The target is a bacterial DUF4258 domain-containing protein.

Target sequence: MAAETIDMRDDVTDKYGNLVYLTDERWDHIIEGHGILNGHRAEILSTVRSGKRRRSPYHPEIFFYKKTFRHLKGRLQKIEVVVAFHWQGDKSNNFIVTAYPA

Starting nanobody, numbered sequentially along the chain: QVQLVESGGGVVQAGGSLRLSCAASGSISSAYSLAWYRQAPGNVRRLVAAINNRNGATNYEDSVRGRFTISRDNAENTVSLQMNSLKPEDTAIYYCNVIKIDFSKPSYTESWGQGTQVTVSS

Computed backbone of the complex, before any changes:
Amino acid sequence: MAAETIDMRDDVTDKYGNLVYLTDERWDHIIEGHGILNGHRAEILSTVRSGKRRRSPYHPEIFFYKKTFRHLKGRLQKIEVVVAFHWQGDKSNNFIVTAYPA
Amino acid sequence: QVQLVESGGGVVQAGGSLRLSCAASGSISSAYSLAWYRQAPGNVRRLVAAINNRNGATNYEDSVRGRFTISRDNAENTVSLQMNSLKPEDTAIYYCNVIKIDFSKPSYTESWGQGTQVTVSS
């Protein structure tokens, strides 16, 4: 079934104009590993949209976005999102790998 | 998912050498990166050395640069870490890591071994 169906996804554009997306499969992965993030898909997308980005010093296609959510409780006040960037010809393909309280 | 098994750890005197090896159950030639991490007691797991498998470039944590050498053997499906001039602060559990990325699906997988202990005595 998965091979015949494109995963549903949410798109977001970061501060630099990069289109980044979160598939339902990656969302399921995040919730499986970090259940506290259940219900916070919007905060994950907001972290990519407006969070502070840094590049991995060791994996040049991997970027980290981090954002503080002062109105949330406990560990949810800081969320980090990991994004893999790829260029395929003139097109980019950038997807959220995982997210976690930071 | 690739199964990874580390070997070559042990106890060694400061200034000595060890060679760690990581055997993979499947092909590593298509991997995005091959790496060694280490974790001292009570600390987070930290990157030690990595190979970008697409262009062969290597990267090292500053504290090991010039002393450690990461290498791969795609035919034997192994990743190795030659550790020279060992110091007590190199004492840790060392873990092999393989990342595979397929941008067309997309997919991301990360495989870890169970680790091998390296202890460097004064």

All structures and effects on binding here are a computer model's best guesses, and none has been measured.

For binding to the target, mutating the nanobody's Tyr32 to Leu, Ser107 to Lys and Tyr108 to Thr is predicted to be very harmful. The model cannot place this variant reliably. In CDR1, Tyr32 lies against target His59 and hydrogen-bonds to target Glu61, which leucine's side chain cannot do. In CDR3, Ser107 only grazes target Phe95, while Tyr108 covers target Phe95 and Val97. Losing either ring could matter.

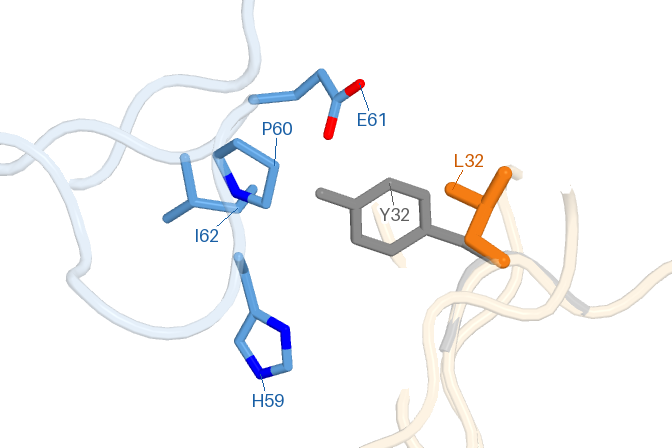
Tyr32 to Leu on the earlier pose near target His59 and Glu61, with the old side chain gray, the new one orange and target residues blue. Only one of the repeated predictions is pictured each time, with dashes for its possible hydrogen bonds; the text counts only contacts that most of the models share.

The interaction between the target and the Ile99 to His, Pro106 to Leu variant is expected to suffer badly. No dependable pose emerges. Ile99 in CDR3 just brushes target His59, whereas Pro106 sits against target Tyr21, Thr23 and Phe95. Proline restricts the backbone, so replacing it may unsettle the loop.

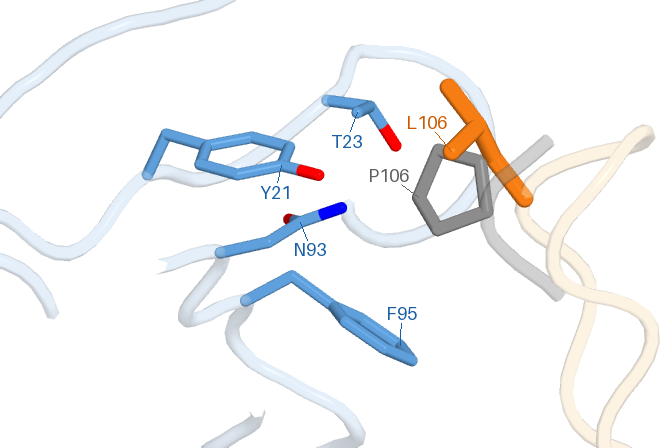
Pro106 to Leu on the earlier pose, beside target Tyr21, Thr23 and Phe95.

Next come Tyr32 to Val, Ser33 to His and Phe103 to Thr. Predicted affinity: much worsened. The binding position becomes uncertain. CDR1 loses its tyrosine hydrogen bonds and gains bulk where Ser33 skims target His59. Phe103 in CDR3 nestles against target Ala84, Phe85, His86 and Phe95, a surface threonine is probably too small to cover.

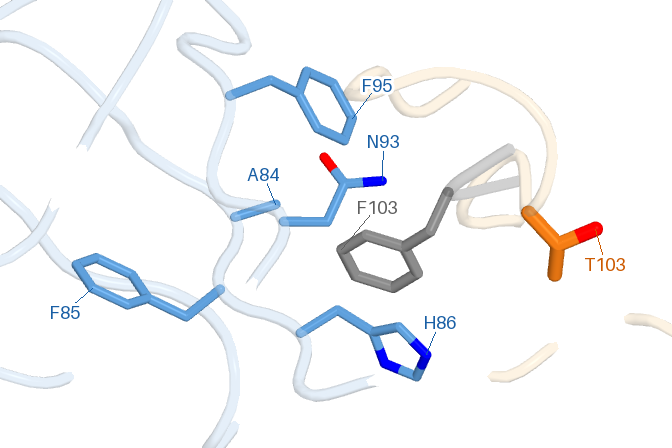
Phe103 to Thr on the earlier pose, among target Ala84, Phe85, His86 and Phe95.

Flagging Ser33 to Gly, Asn52 to Glu and Pro106 to Leu: predicted to be far looser than the running best. Again the complex is unresolved. Asn52 in CDR2 lightly touches target Pro60 and Glu61, so glutamate there could meet a like charge. Losing Pro106 is a repeat suspect, though it is never tested alone.

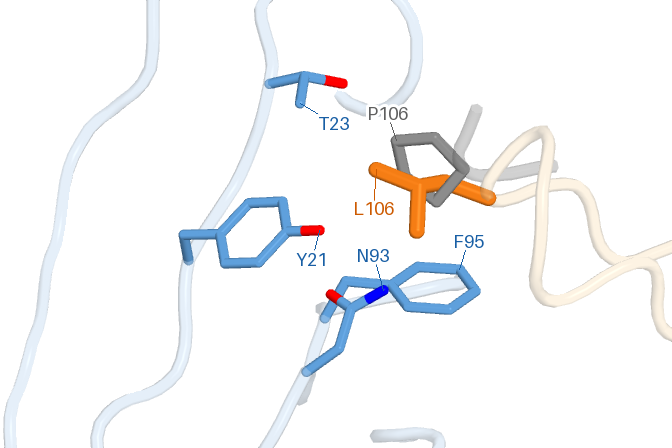
Pro106 to Leu near target Tyr21, Thr23 and Phe95.

For Tyr32 to Gln with Ser33 to His, the model expects binding to roughly hold. Gln32 keeps only a faint touch on target Glu61, but His33 now packs against target His59 and Glu61 and hydrogen-bonds to the latter. The nanobody's Ile101 also reaches target Glu61. Histidine seems to inherit the tyrosine's job, and the starting design remains the running best.

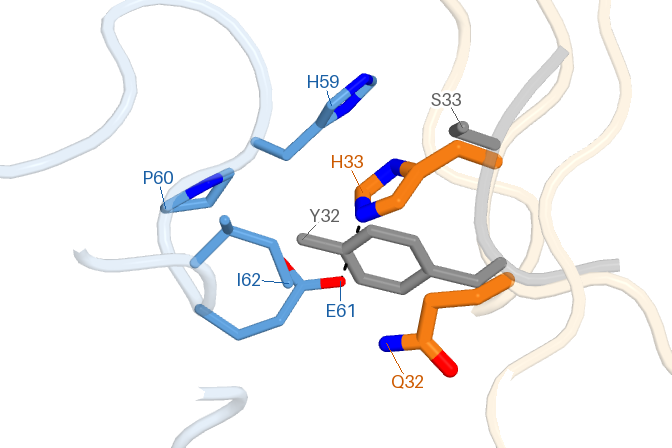
Tyr32 to Gln and Ser33 to His, facing target His59 and Glu61.

For binding to the target, the combination of Tyr32 to Ser, Phe103 to Gly and Ser107 to Ala is predicted to be severely damaging. It yields no trustworthy arrangement. The rings facing target Glu61 and Phe95 both disappear with nothing to replace them, a likelier cause than trimming the peripheral Ser107.

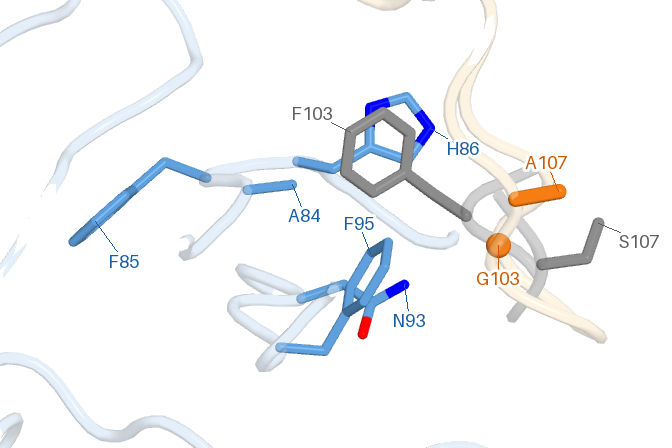
Phe103 to Gly and Ser107 to Ala, near target Phe85, His86 and Phe95.

The interaction between the target and the Tyr32 to Gln, Ser33 to His, Ala50 to Thr variant is expected to benefit. Ala50 in CDR2 only grazes target His59, while the larger threonine rests against target Tyr58. His33 now hydrogen-bonds to both target His59 and Glu61. Since the CDR1 pair alone is neutral, Thr50 appears to make the difference in this background, perhaps by filling space beside the target's ring. All three mutations carry forward as the running best.

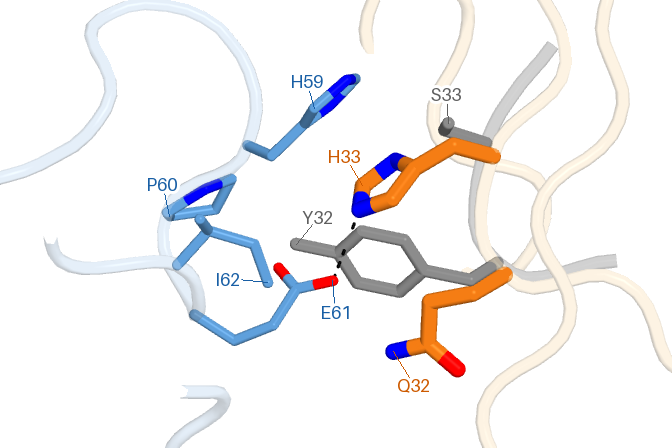
Tyr32 to Gln and Ser33 to His, alongside target His59, Pro60 and Glu61.

On that background come Asn59 to Ile and Ser107 to Thr. Predicted affinity: improved. Nanobody position 59, in CDR2, packs against target Tyr58 before and after, and a hydrocarbon plausibly suits that aromatic ring better than an amide does. Thr107 still only skims target Phe95, and His33 loses its hydrogen bond to target His59. The contacts don't settle which mutation helps, and both join the running best.

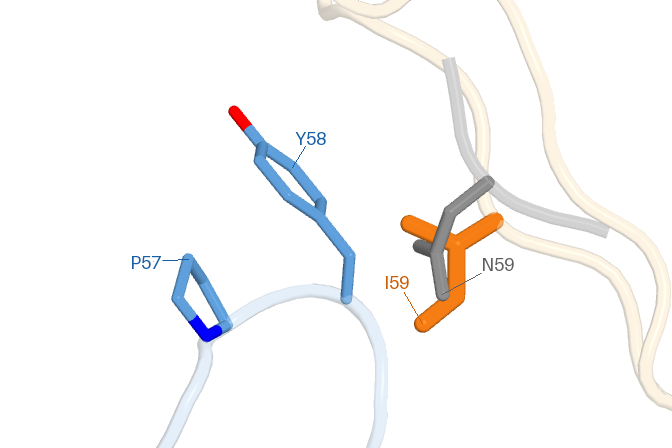
Asn59 to Ile beside target Pro57 and Tyr58.

Flagging Thr50 to Gly, Phe103 to Thr and Thr107 to Gly: expected to be much looser than the running best. The model finds no convincing fit. Both threonines touch the target only lightly in the running best, but glycines may slacken their loops, and the broad Phe103 contact is sacrificed again.

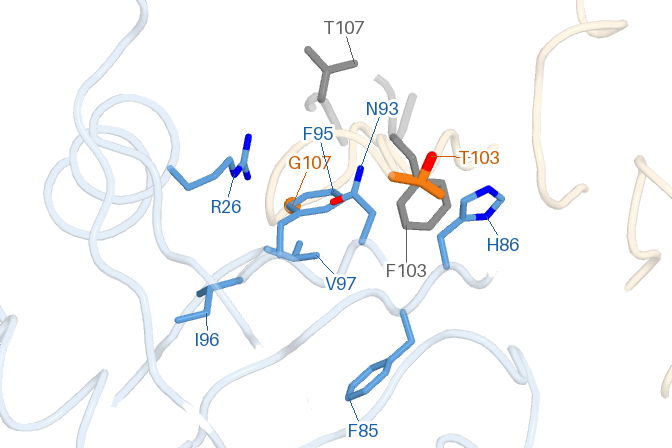
Phe103 to Thr and Thr107 to Gly on the earlier pose, near target His86, Phe95 and Val97.

For Gln32 to His, Thr107 to Gly and Tyr108 to Arg, the model expects binding to fall sharply. The placement is unreliable. Positions 32 and 107 contribute little contact beforehand, so suspicion falls on Arg108, which would bring a charge to the nonpolar target Phe95 and Val97, with target Arg26 nearby.

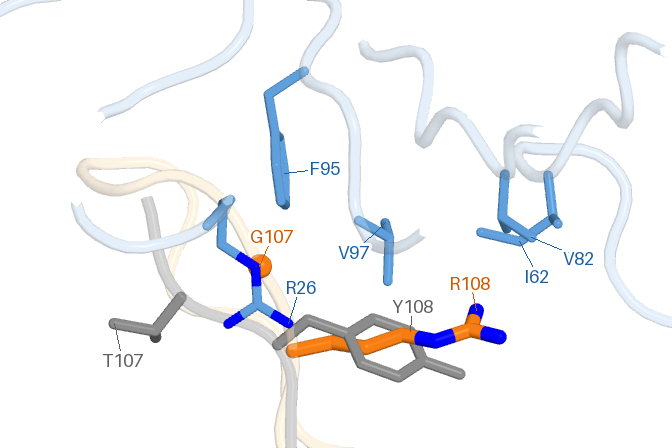
Tyr108 to Arg and Thr107 to Gly on the earlier pose, near target Arg26, Phe95 and Val97.

For binding to the target, mutating His33 to Tyr, Ile59 to Phe and Phe103 to Tyr is predicted to be harmful. Yet all three keep their partners. Tyr33 still hydrogen-bonds to target Glu61, Phe59 meets target Tyr58, and Tyr103 even adds a hydrogen bond to the backbone of target Phe85. The contacts don't explain the decline, though larger side chains might fit less comfortably.

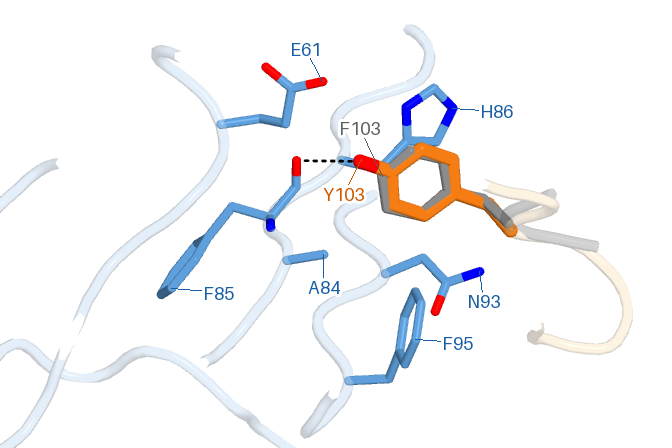
Phe103 to Tyr among target Ala84, Phe85, His86 and Phe95.

The interaction between the target and the Ile101 to Gln, Phe103 to Ile, Pro106 to Asn variant is expected to suffer greatly. The model loses track of how it docks. All three original CDR3 residues press on target Phe95, so two polar replacements and a lost ring probably dismantle that hydrophobic cluster.

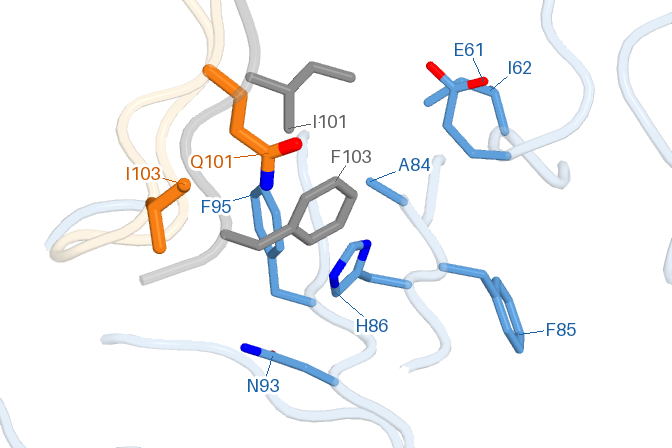
Phe103 to Ile and Ile101 to Gln on the earlier pose, near target Glu61, His86 and Phe95.

Next are Thr50 to Arg and Ile59 to Glu. Predicted affinity: considerably worsened. No clear binding mode remains. Both CDR2 positions face target Tyr58, where long charged side chains may crowd the ring or be costly to shield from water.

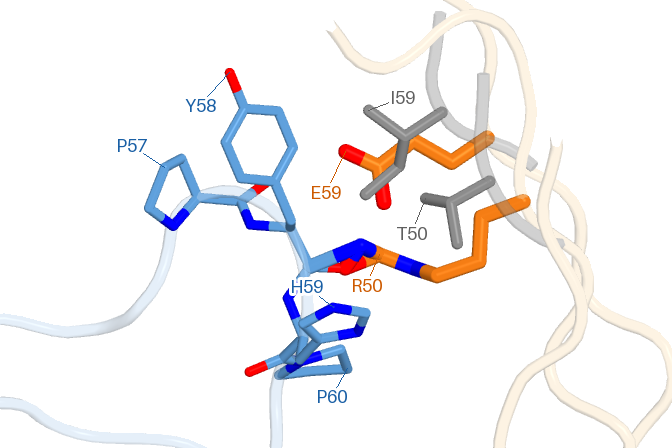
Thr50 to Arg and Ile59 to Glu, beside target Tyr58 and His59.

Flagging Thr50 to Ser, Ile101 to Lys and Phe103 to Gln: modelled as far looser than the running best. Its pose is in doubt. Serine trims a light contact with target Tyr58 and His59. Lys101 could in principle pair with target Glu61, but it and Gln103 would replace hydrophobic cover on target Phe95, probably the greater cost.

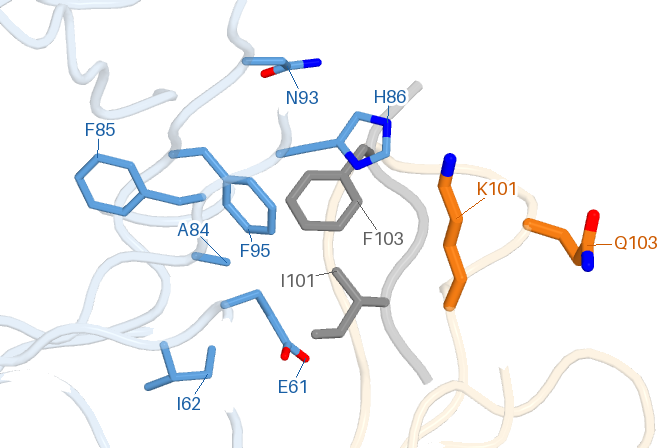
Phe103 to Gln and Ile101 to Lys on the earlier pose, near target Glu61, Phe85 and Phe95.

For Ile59 to Lys with Tyr108 to Thr, the model expects binding to drop steeply. It cannot settle on a complex. Lysine puts a charge beside target Tyr58, while threonine likely falls short of spanning target Phe95 and Val97. Either could be responsible.

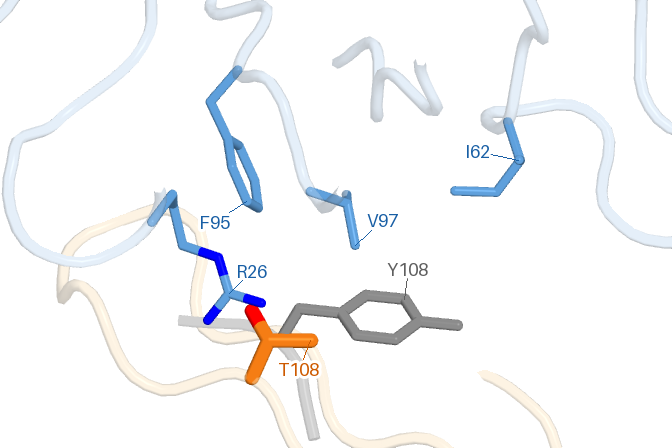
Tyr108 to Thr on the earlier pose, near target Phe95 and Val97.

For binding to the target, the set of Gln32 to Leu, Thr107 to Lys and Tyr108 to Phe is predicted to be strongly detrimental. Phe108 keeps the contacts with target Phe95 and Val97, and Lys107 stays peripheral. Leu32 now packs on target Glu61, while His33 and Ile101 stop doing so. The nanobody's Ile99 and Ile101 pick up target His59 and Ala84, respectively. A greasy neighbor may suit the target's carboxylate poorly, but these shifts don't clearly account for so large a loss.

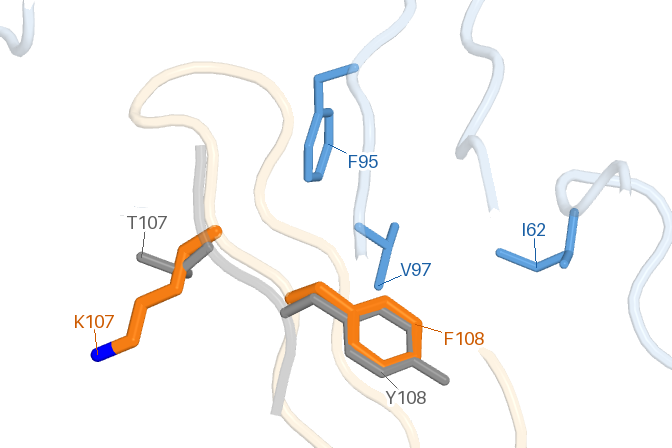
Tyr108 to Phe and Thr107 to Lys, near target Ile62, Phe95 and Val97.

The overall best carries Tyr32 to Gln, Ser33 to His, Ala50 to Thr, Asn59 to Ile and Ser107 to Thr. It is predicted to bind far better than the start, with moderate confidence in the modelled interface.

Final sequence: QVQLVESGGGVVQAGGSLRLSCAASGSISSAQHLAWYRQAPGNVRRLVATINNRNGATIYEDSVRGRFTISRDNAENTVSLQMNSLKPEDTAIYYCNVIKIDFSKPTYTESWGQGTQVTVSS

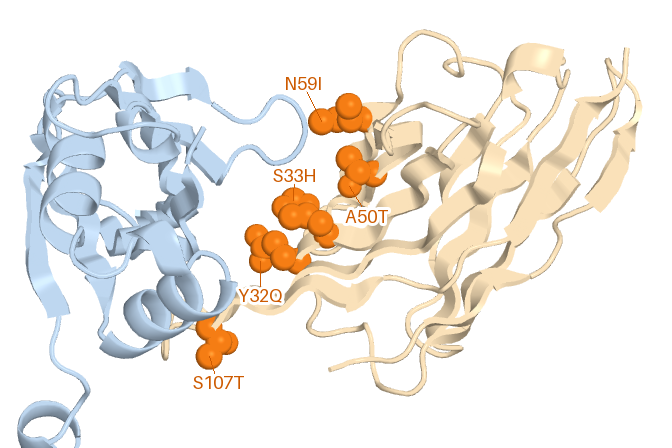
The final complex, with the target pale blue, the nanobody pale orange and side chains that differ from the start as orange spheres.

The predictions favor a hydrophobic CDR3 wrapped around target Phe95, using Ile101, Phe103, Pro106 and Tyr108. Phe103 also covers target Ala84, Phe85 and His86, and its backbone hydrogen-bonds to target Asn93. At target His59 and Glu61, they favor a hydrogen-bonding ring in CDR1, with His33 and Gln32 together in the best design. Around target Tyr58, they favor uncharged, moderately sized side chains: Thr50 and Ile59, alongside the framework's Leu47.

The patterns to avoid are shrinking or adding polarity to the CDR3 cluster, replacing Pro106, and putting charges beside target Tyr58. Even conservative aromatic swaps appear only in variants predicted to bind less well. Because the mutations come in groups, these preferences are firmer for whole patches than for any single residue.